The target is a SWIM-type domain-containing protein from Acrocarpospora.

Target sequence: MAARSLHELAESQLSATTPQARIRGRELEMAGAVQVLRFTPRMVVAEVDDSTTRVEMGVTDEYLWWYCSCVEGRTGAFCGHCVATALAIGRTPR

Starting minibinder: QEEERFERIFRLALEGMSEAGFFEEEPDVEAMAAYLRSDDAAERRDFRRHFQILYGRAREEVEAEEAAQ

Co-folded model of the target and the binder:
């Protein structure tokens, strides 16, 4: 069995994320606001909202961690920018 | 390479977490995983909040080093 990838773990994280962050993230992703700069099974680097916000995520020992440069991300939250990035790397919508 | 840069930032962030008291001696990936899967929501949130701050700081440090070269 292959270890779970970043994409799978980020998608899992969506269910533990606030409705507000999910709504915001979907709006950003649908608007095309996410630019994925690097994406592998273990890590993603993205810029969101006209490159004003940077999102980086990775997988360590089957557990997802994330970084977002925004104010909400500073609290440790899986914020709307993180949600948008997770949606973009999951290819939904295409 | 971006993966090497990413790993460097991550390691610096973990060193900061160790200095903040999250690891007893050295950065420990398995101890990090234990925090992230803790049943205590406050413990998970505290770890993630400190990680956000230290990862951002580590990122700035690496970028400053690259700009100086």
């Amino acid at each position: 069995m292959a270890a779970r990838s970043l994409h799978e773990l980020a998608e899992s994280q969506l269910s533990a994320t606030t409705p507000q962050a999910r709504i915001r993230g979907r709006e950003l992703e649908m608007a095309g606001a996410v630019q994925v700069l690097r994406f592998t099974p273990r890590m993603v680097v993205a810029e969101v909202d006209d490159s004003t916000t940077r999102v980086e995520m990775g997988v360590t020992d089957e557990y997802l961690w994330w970084y977002c440069s925004c104010v909400e991300g500073r609290t440790g939250a899986f914020c709307g920018h993180c949600v948008a990035t997770a949606l973009a790397i999951g290819r939904t919508p295409r | 390479q971006e993966e090497e840069r990413f790993e460097r930032i991550f390691r610096l962030a973990l060193e900061g977490m160790s200095e903040a008291g999250f690891f007893e001696e050295e950065p420990d990936v398995e101890a990090m995983a234990a925090y992230l899967r803790s049943d205590d929501a406050a413990e998970r949130r505290d770890f993630r909040r400190h990680f956000q701050i230290l990862y951002g700081r580590a990122r700035e440090e690496v970028e400053a080093e690259e700009a100086a070269q």

All structures and binding effects here are computed, not measured, and may be mistaken.

Step 1 combines F6R, F10L and E19R and is predicted to be neutral, so the starting design remains the parent. In the binder's first helix, Phe6 lies against the target's Met43 and Trp65. Arginine trades Trp65 for Val45 and a salt bridge to Glu56, but sits near the target's positive Arg54. Leucine at binder position 10 keeps the contact with Trp65 and loses Thr60, while position 19 makes no lasting contact. Gains and losses may cancel.

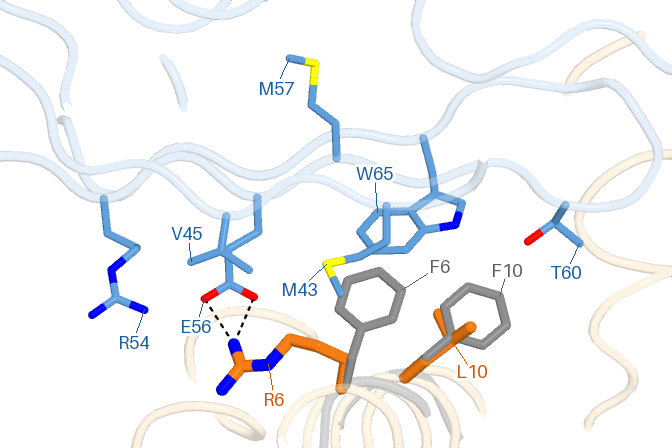
F6R and F10L near the target's Met43, Glu56 and Trp65, with old side chains gray, new ones orange and target residues blue. The close-ups each come from a single predicted structure, whose polar contacts are dashed; the discussion ignores those that don't recur across predictions.

With E30K, A33S and Q52E in step 2, computed binding stays about level, and none is kept. Ser33, in the binder's second helix, adds a hydrogen bond to the target's Asp61. In the third helix, Gln52 hydrogen-bonds to the target backbone at Trp66 and Cys68, and glutamate keeps only the Cys68 bond. Binder position 30 stays off the interface.

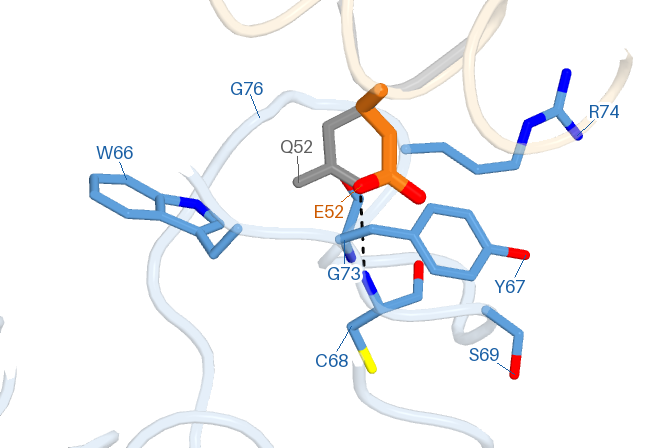
Q52E beside the target's Trp66, Cys68 and Arg74.

Step 3, F10R alone, is predicted to be beneficial and gives a new parent. The phenylalanine rests on the target's Thr60 and Trp65. Arginine still lies against Trp65 but also hydrogen-bonds to Thr60. Its long stem and polar tip probably suit a spot where an aromatic ring adjoins a hydroxyl group.

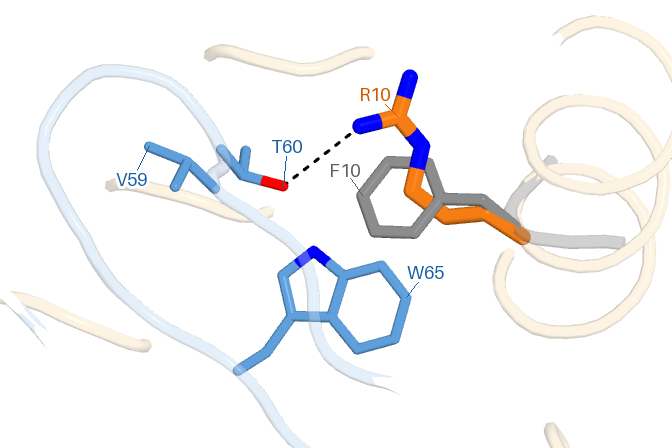
F10R with the target's Val59, Thr60 and Trp65.

Step 4 tries E2Y, E3N and A33H, and computed binding goes down sharply. In the parent, the binder's Glu2 and Glu3 form salt bridges with the target's Arg54 and Arg38 respectively, and Ala33 touches the target's Asp61. The variant has no reliable bound structure. Removing both negative charges is a plausible cause, though the bulkier histidine could also contribute.

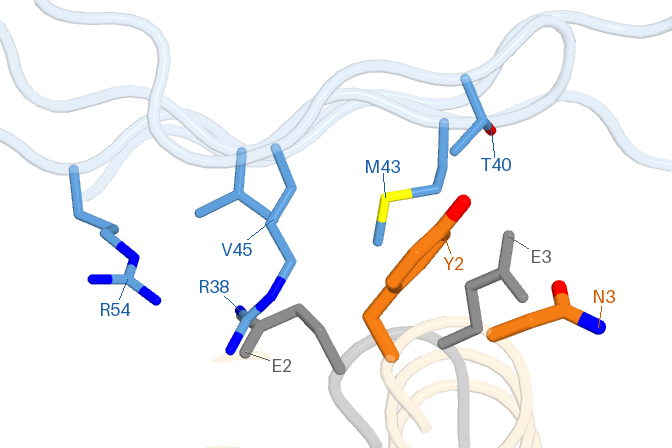
E2Y and E3N near the target's Arg38, Met43 and Arg54.

After R37M, step 5, the design is predicted to bind much worse. The binder's Arg37, in the second helix, leans on the target's Tyr63, and with methionine there the complex cannot be modelled with confidence. That contact alone hardly explains so large a drop.

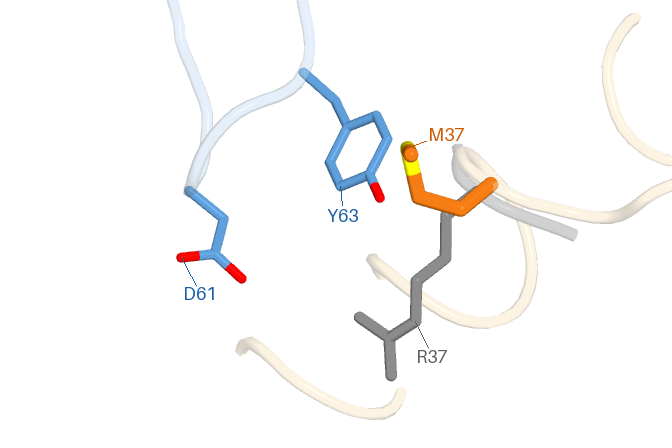
R37M, overlaid on the parent's pose, near the target's Asp61 and Tyr63.

Step 6 brings R5K, F6Y, R48K and Q52L, a strongly deleterious set in the prediction. No dependable pose emerges. The parent's Arg48 and Gln52 hydrogen-bond to the target backbone at Leu64 and Cys68; lysine has a shorter reach, and leucine's side chain cannot form such bonds. Tyrosine also adds a hydroxyl where Phe6 meets the target's greasy Met43 and Trp65, while Lys5 keeps a positive charge. The blame cannot be divided.

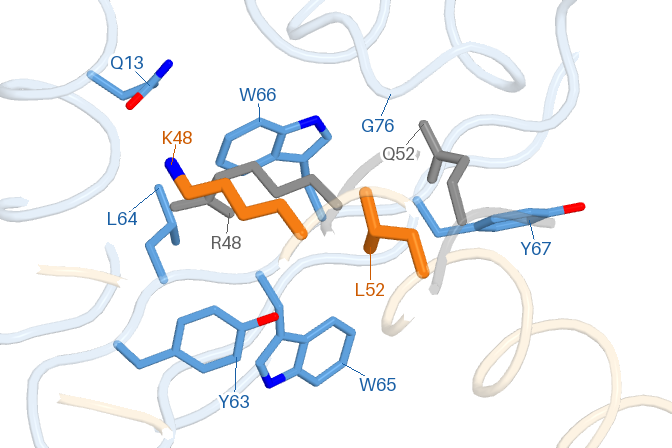
Q52L and R48K by the target's Leu64, Trp66 and Tyr67.

Computed binding also falls steeply in step 7, with E3N, F6K, A33R and R48I. The variant's placement is uncertain, but the substitutions remove the groups behind Glu3's salt bridge to the target's Arg38 and Arg48's bond to the target's Leu64 backbone. They also put charges in place of the binder's nonpolar Phe6 and Ala33. Any of these could matter.

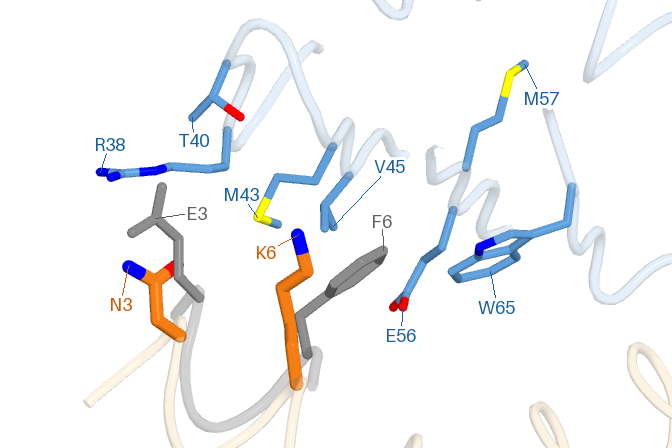
F6K and E3N, overlaid on the parent's pose, near the target's Arg38, Met43 and Trp65.

Step 8 makes F6L, V29F and A33M, and this design is predicted to bind better, becoming the parent. Leu6 keeps the target's Met43 and Trp65 and exchanges Met57 and Gly58 for Val45 and Glu56. Binder position 29 shifts from the target's Thr60 to Asp61, and position 33 from Asp61 to Tyr63. Elsewhere, the binder's Glu7 gains a hydrogen bond to Thr60, while its Met32 leaves Thr60 and Trp65 and its Arg37 leaves Tyr63. The new hydrophobic side chains seem to reseat the first two helices, though none can be credited alone.

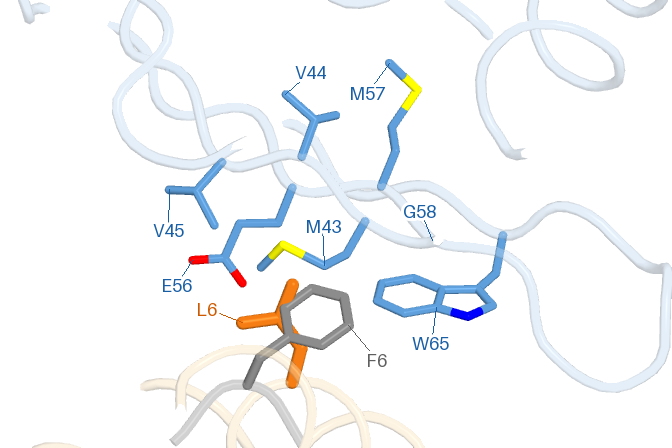
F6L among the target's Met43, Val45, Glu56 and Trp65.

In step 9, R5I, L14F, R48K and G56Y send computed binding far down, leaving no trustworthy pose. The parent's Leu14 and Gly56 only graze the target's Tyr63 and Tyr67, so aromatic rings may not fit there. Lysine may also miss Arg48's bond to the target's Leu64 backbone. Any relief from removing the binder's Arg5, close to the target's like-charged Arg54, is hidden.

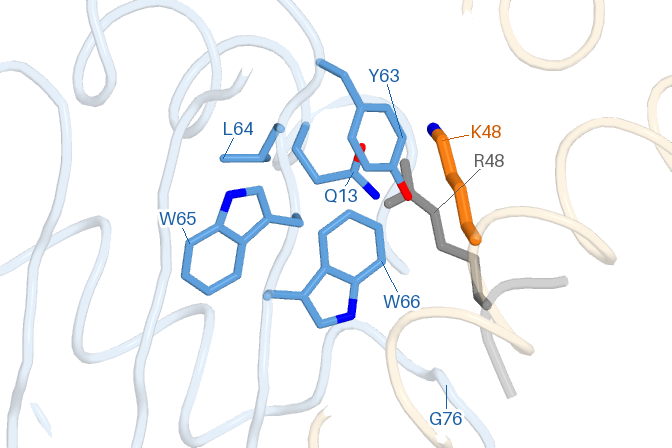
R48K next to the target's Leu64, Trp66 and Gly76.

Step 10 introduces E30R, A42Q, Q52A and L54N. Computed binding goes up, and all four carry forward. Only binder position 52 touches the target: alanine gives up glutamine's backbone hydrogen bonds to Trp66 and Cys68 and simply rests against Arg74. Those bonds therefore look dispensable, but the contacts do not explain the gain, which could come from the other substitutions.

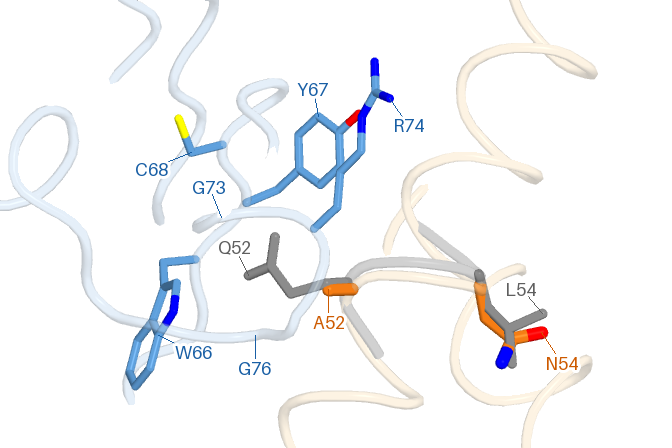
Q52A and L54N, with the target's Trp66, Cys68 and Arg74.

R10L, F29Y, A41E and A52Q make up step 11, which is predicted to be highly deleterious. The binding mode becomes uncertain. Leucine cannot make the hydrogen bonds that the binder's Arg10 now forms with the target's Thr60 and Tyr63, making it a likely suspect. The set also adds a hydroxyl to the ring touching the target's Asp61, restores the binder's Gln52 and adds a charge away from the interface.

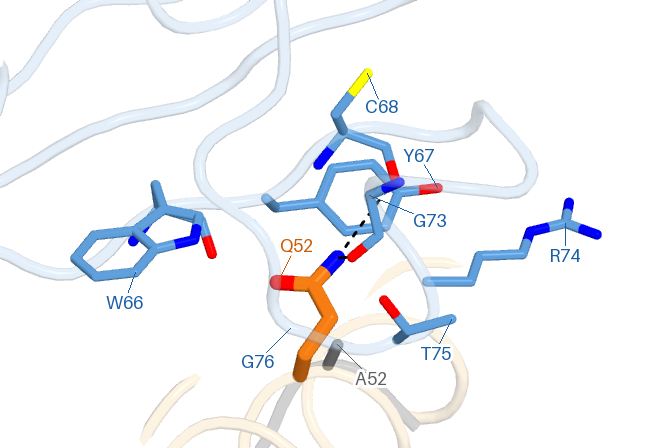
A52Q near the target's Trp66, Gly73 and Arg74.

Step 12 is Y55I, and the design is predicted to bind far worse. Tyr55, in the binder's third helix, nestles against the target's Trp65 and Tyr67 and hydrogen-bonds to Glu56. Isoleucine has neither ring nor hydroxyl, which probably explains why no convincing complex is found.

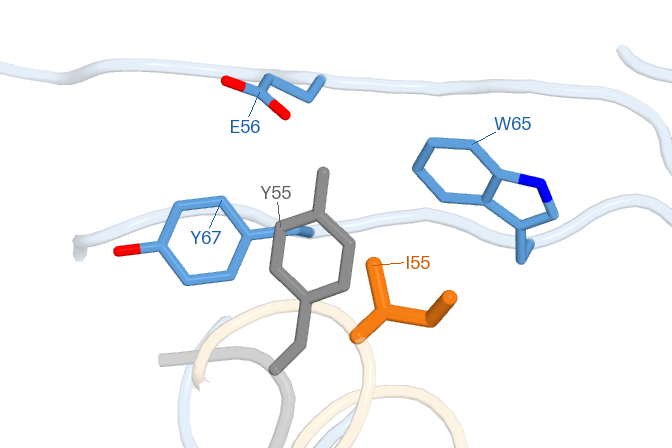
Y55I facing the target's Glu56, Trp65 and Tyr67.

For D28S with M32I, step 13, computed binding rises, and the pair joins the parent. Binder position 28 lies in a loop with no steady contact before or after. Ile32 touches the target's Tyr63 as methionine does, and the binder's Phe29 now reaches that ring too. Snugger packing around Tyr63 may account for the improvement.

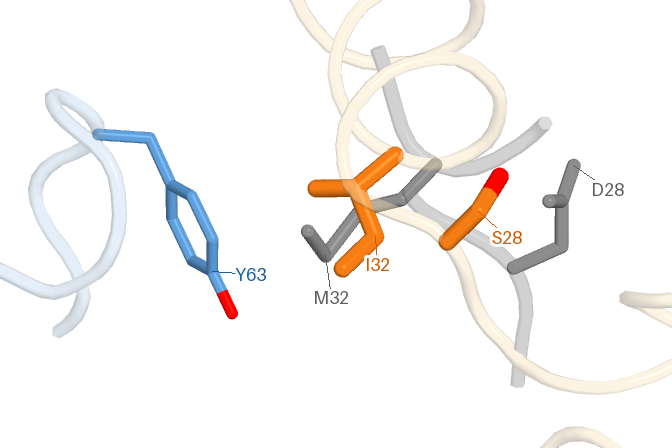
M32I and D28S, with the target's Tyr63.

Step 14 tests R10L by itself, and computed binding drops heavily. Leucine still touches the target's Trp65, but the hydrogen bonds to Thr60 and Tyr63 vanish. The binder's Glu7 also loses its bond to Thr60, and Leu6 its contact with Glu56. As in step 3, arginine's advantage over a nonpolar side chain appears to lie in its polar tip.

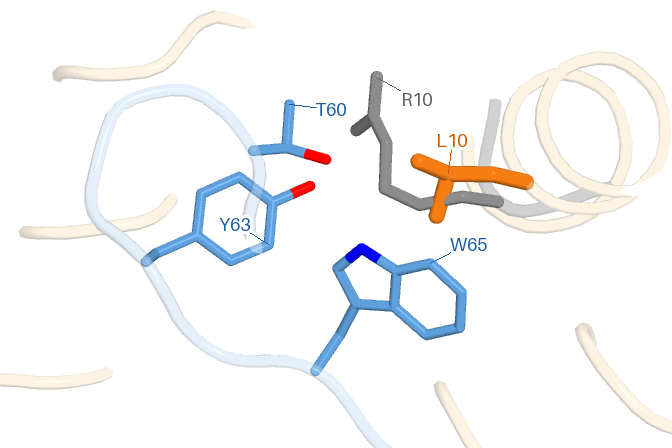
R10L beside the target's Thr60, Tyr63 and Trp65.

R49K, step 15, is predicted to make little difference and is not adopted. Both side chains lie against the target's Thr75 from the binder's third helix, so a long, positive residue of either kind seems to serve.

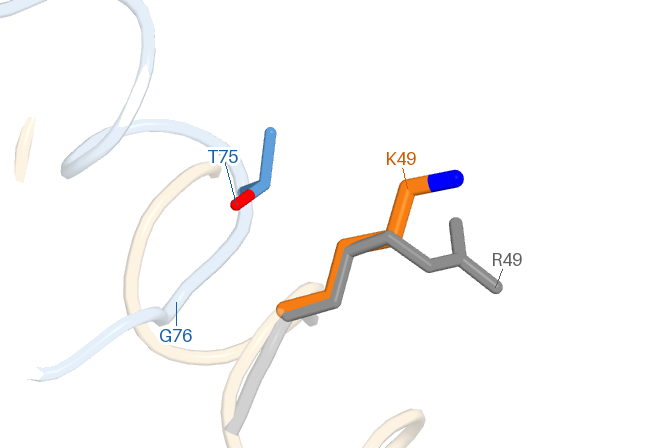
R49K by the target's Thr75 and Gly76.

Step 16 pairs L36H with G56I and is predicted to be severely deleterious. His36 touches the target's Tyr63 as leucine does, and Ile56 adds packing against Tyr67 and Arg74. However, the binder's Phe29 loses Tyr63, Arg48 loses its bond to the Leu64 backbone, and Tyr55 no longer packs against Glu56. Bulk replacing glycine may push the helix aside, or the more polar histidine may disturb the cluster around Tyr63.

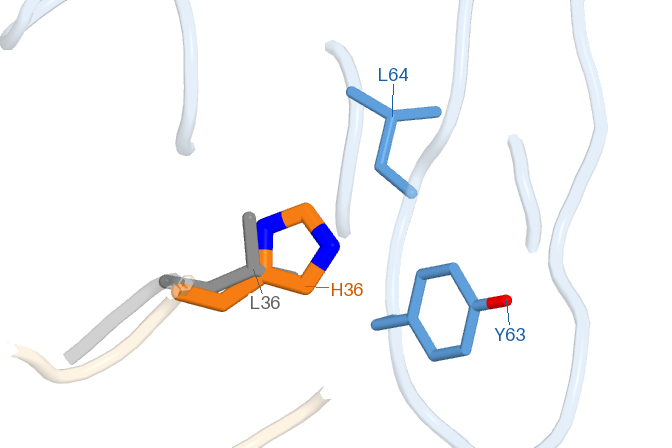
L36H near the target's Tyr63 and Leu64.

The best design comes from step 13 and is predicted to bind far better than the start, with a confidently modelled interface. It carries F6L, F10R, D28S, V29F, E30R, M32I, A33M, A42Q, Q52A and L54N.

Final sequence: QEEERLERIRRLALEGMSEAGFFEEEPSFRAIMAYLRSDDAQERRDFRRHFAINYGRAREEVEAEEAAQ

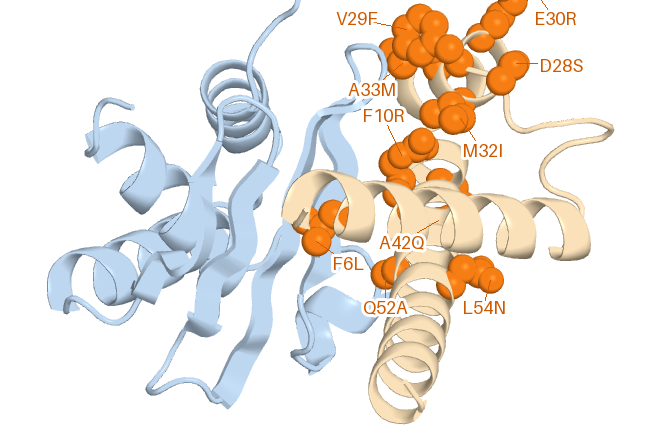
The final complex, with the target pale blue, the binder pale orange and side chains that differ from the start as orange spheres.

The predictions favor a binder that covers the target's exposed Tyr63, Trp65 and Tyr67 and hydrogen-bonds to their polar neighbors. The clearest preferences are arginine at binder position 10, reaching Thr60 and Tyr63, and tyrosine at 55, reaching Glu56. Arginine at 37 is also preferred to methionine, for unclear reasons.

With less certainty, since these were changed in groups, the models favor leucine at binder position 6 against the target's Met43 and Val45, and hydrophobic residues at 29, 32, 33 and 36 around Tyr63. They also favor glutamates at 2 and 3, near the target's Arg38 and Thr40, and arginine at 48 for the Leu64 backbone. Alanine suffices at 52, and either arginine or lysine at 49. The changes to avoid are nonpolar replacements for the binder's Arg10 or Tyr55 and, more tentatively, any replacement for Arg48 or added bulk at Gly56.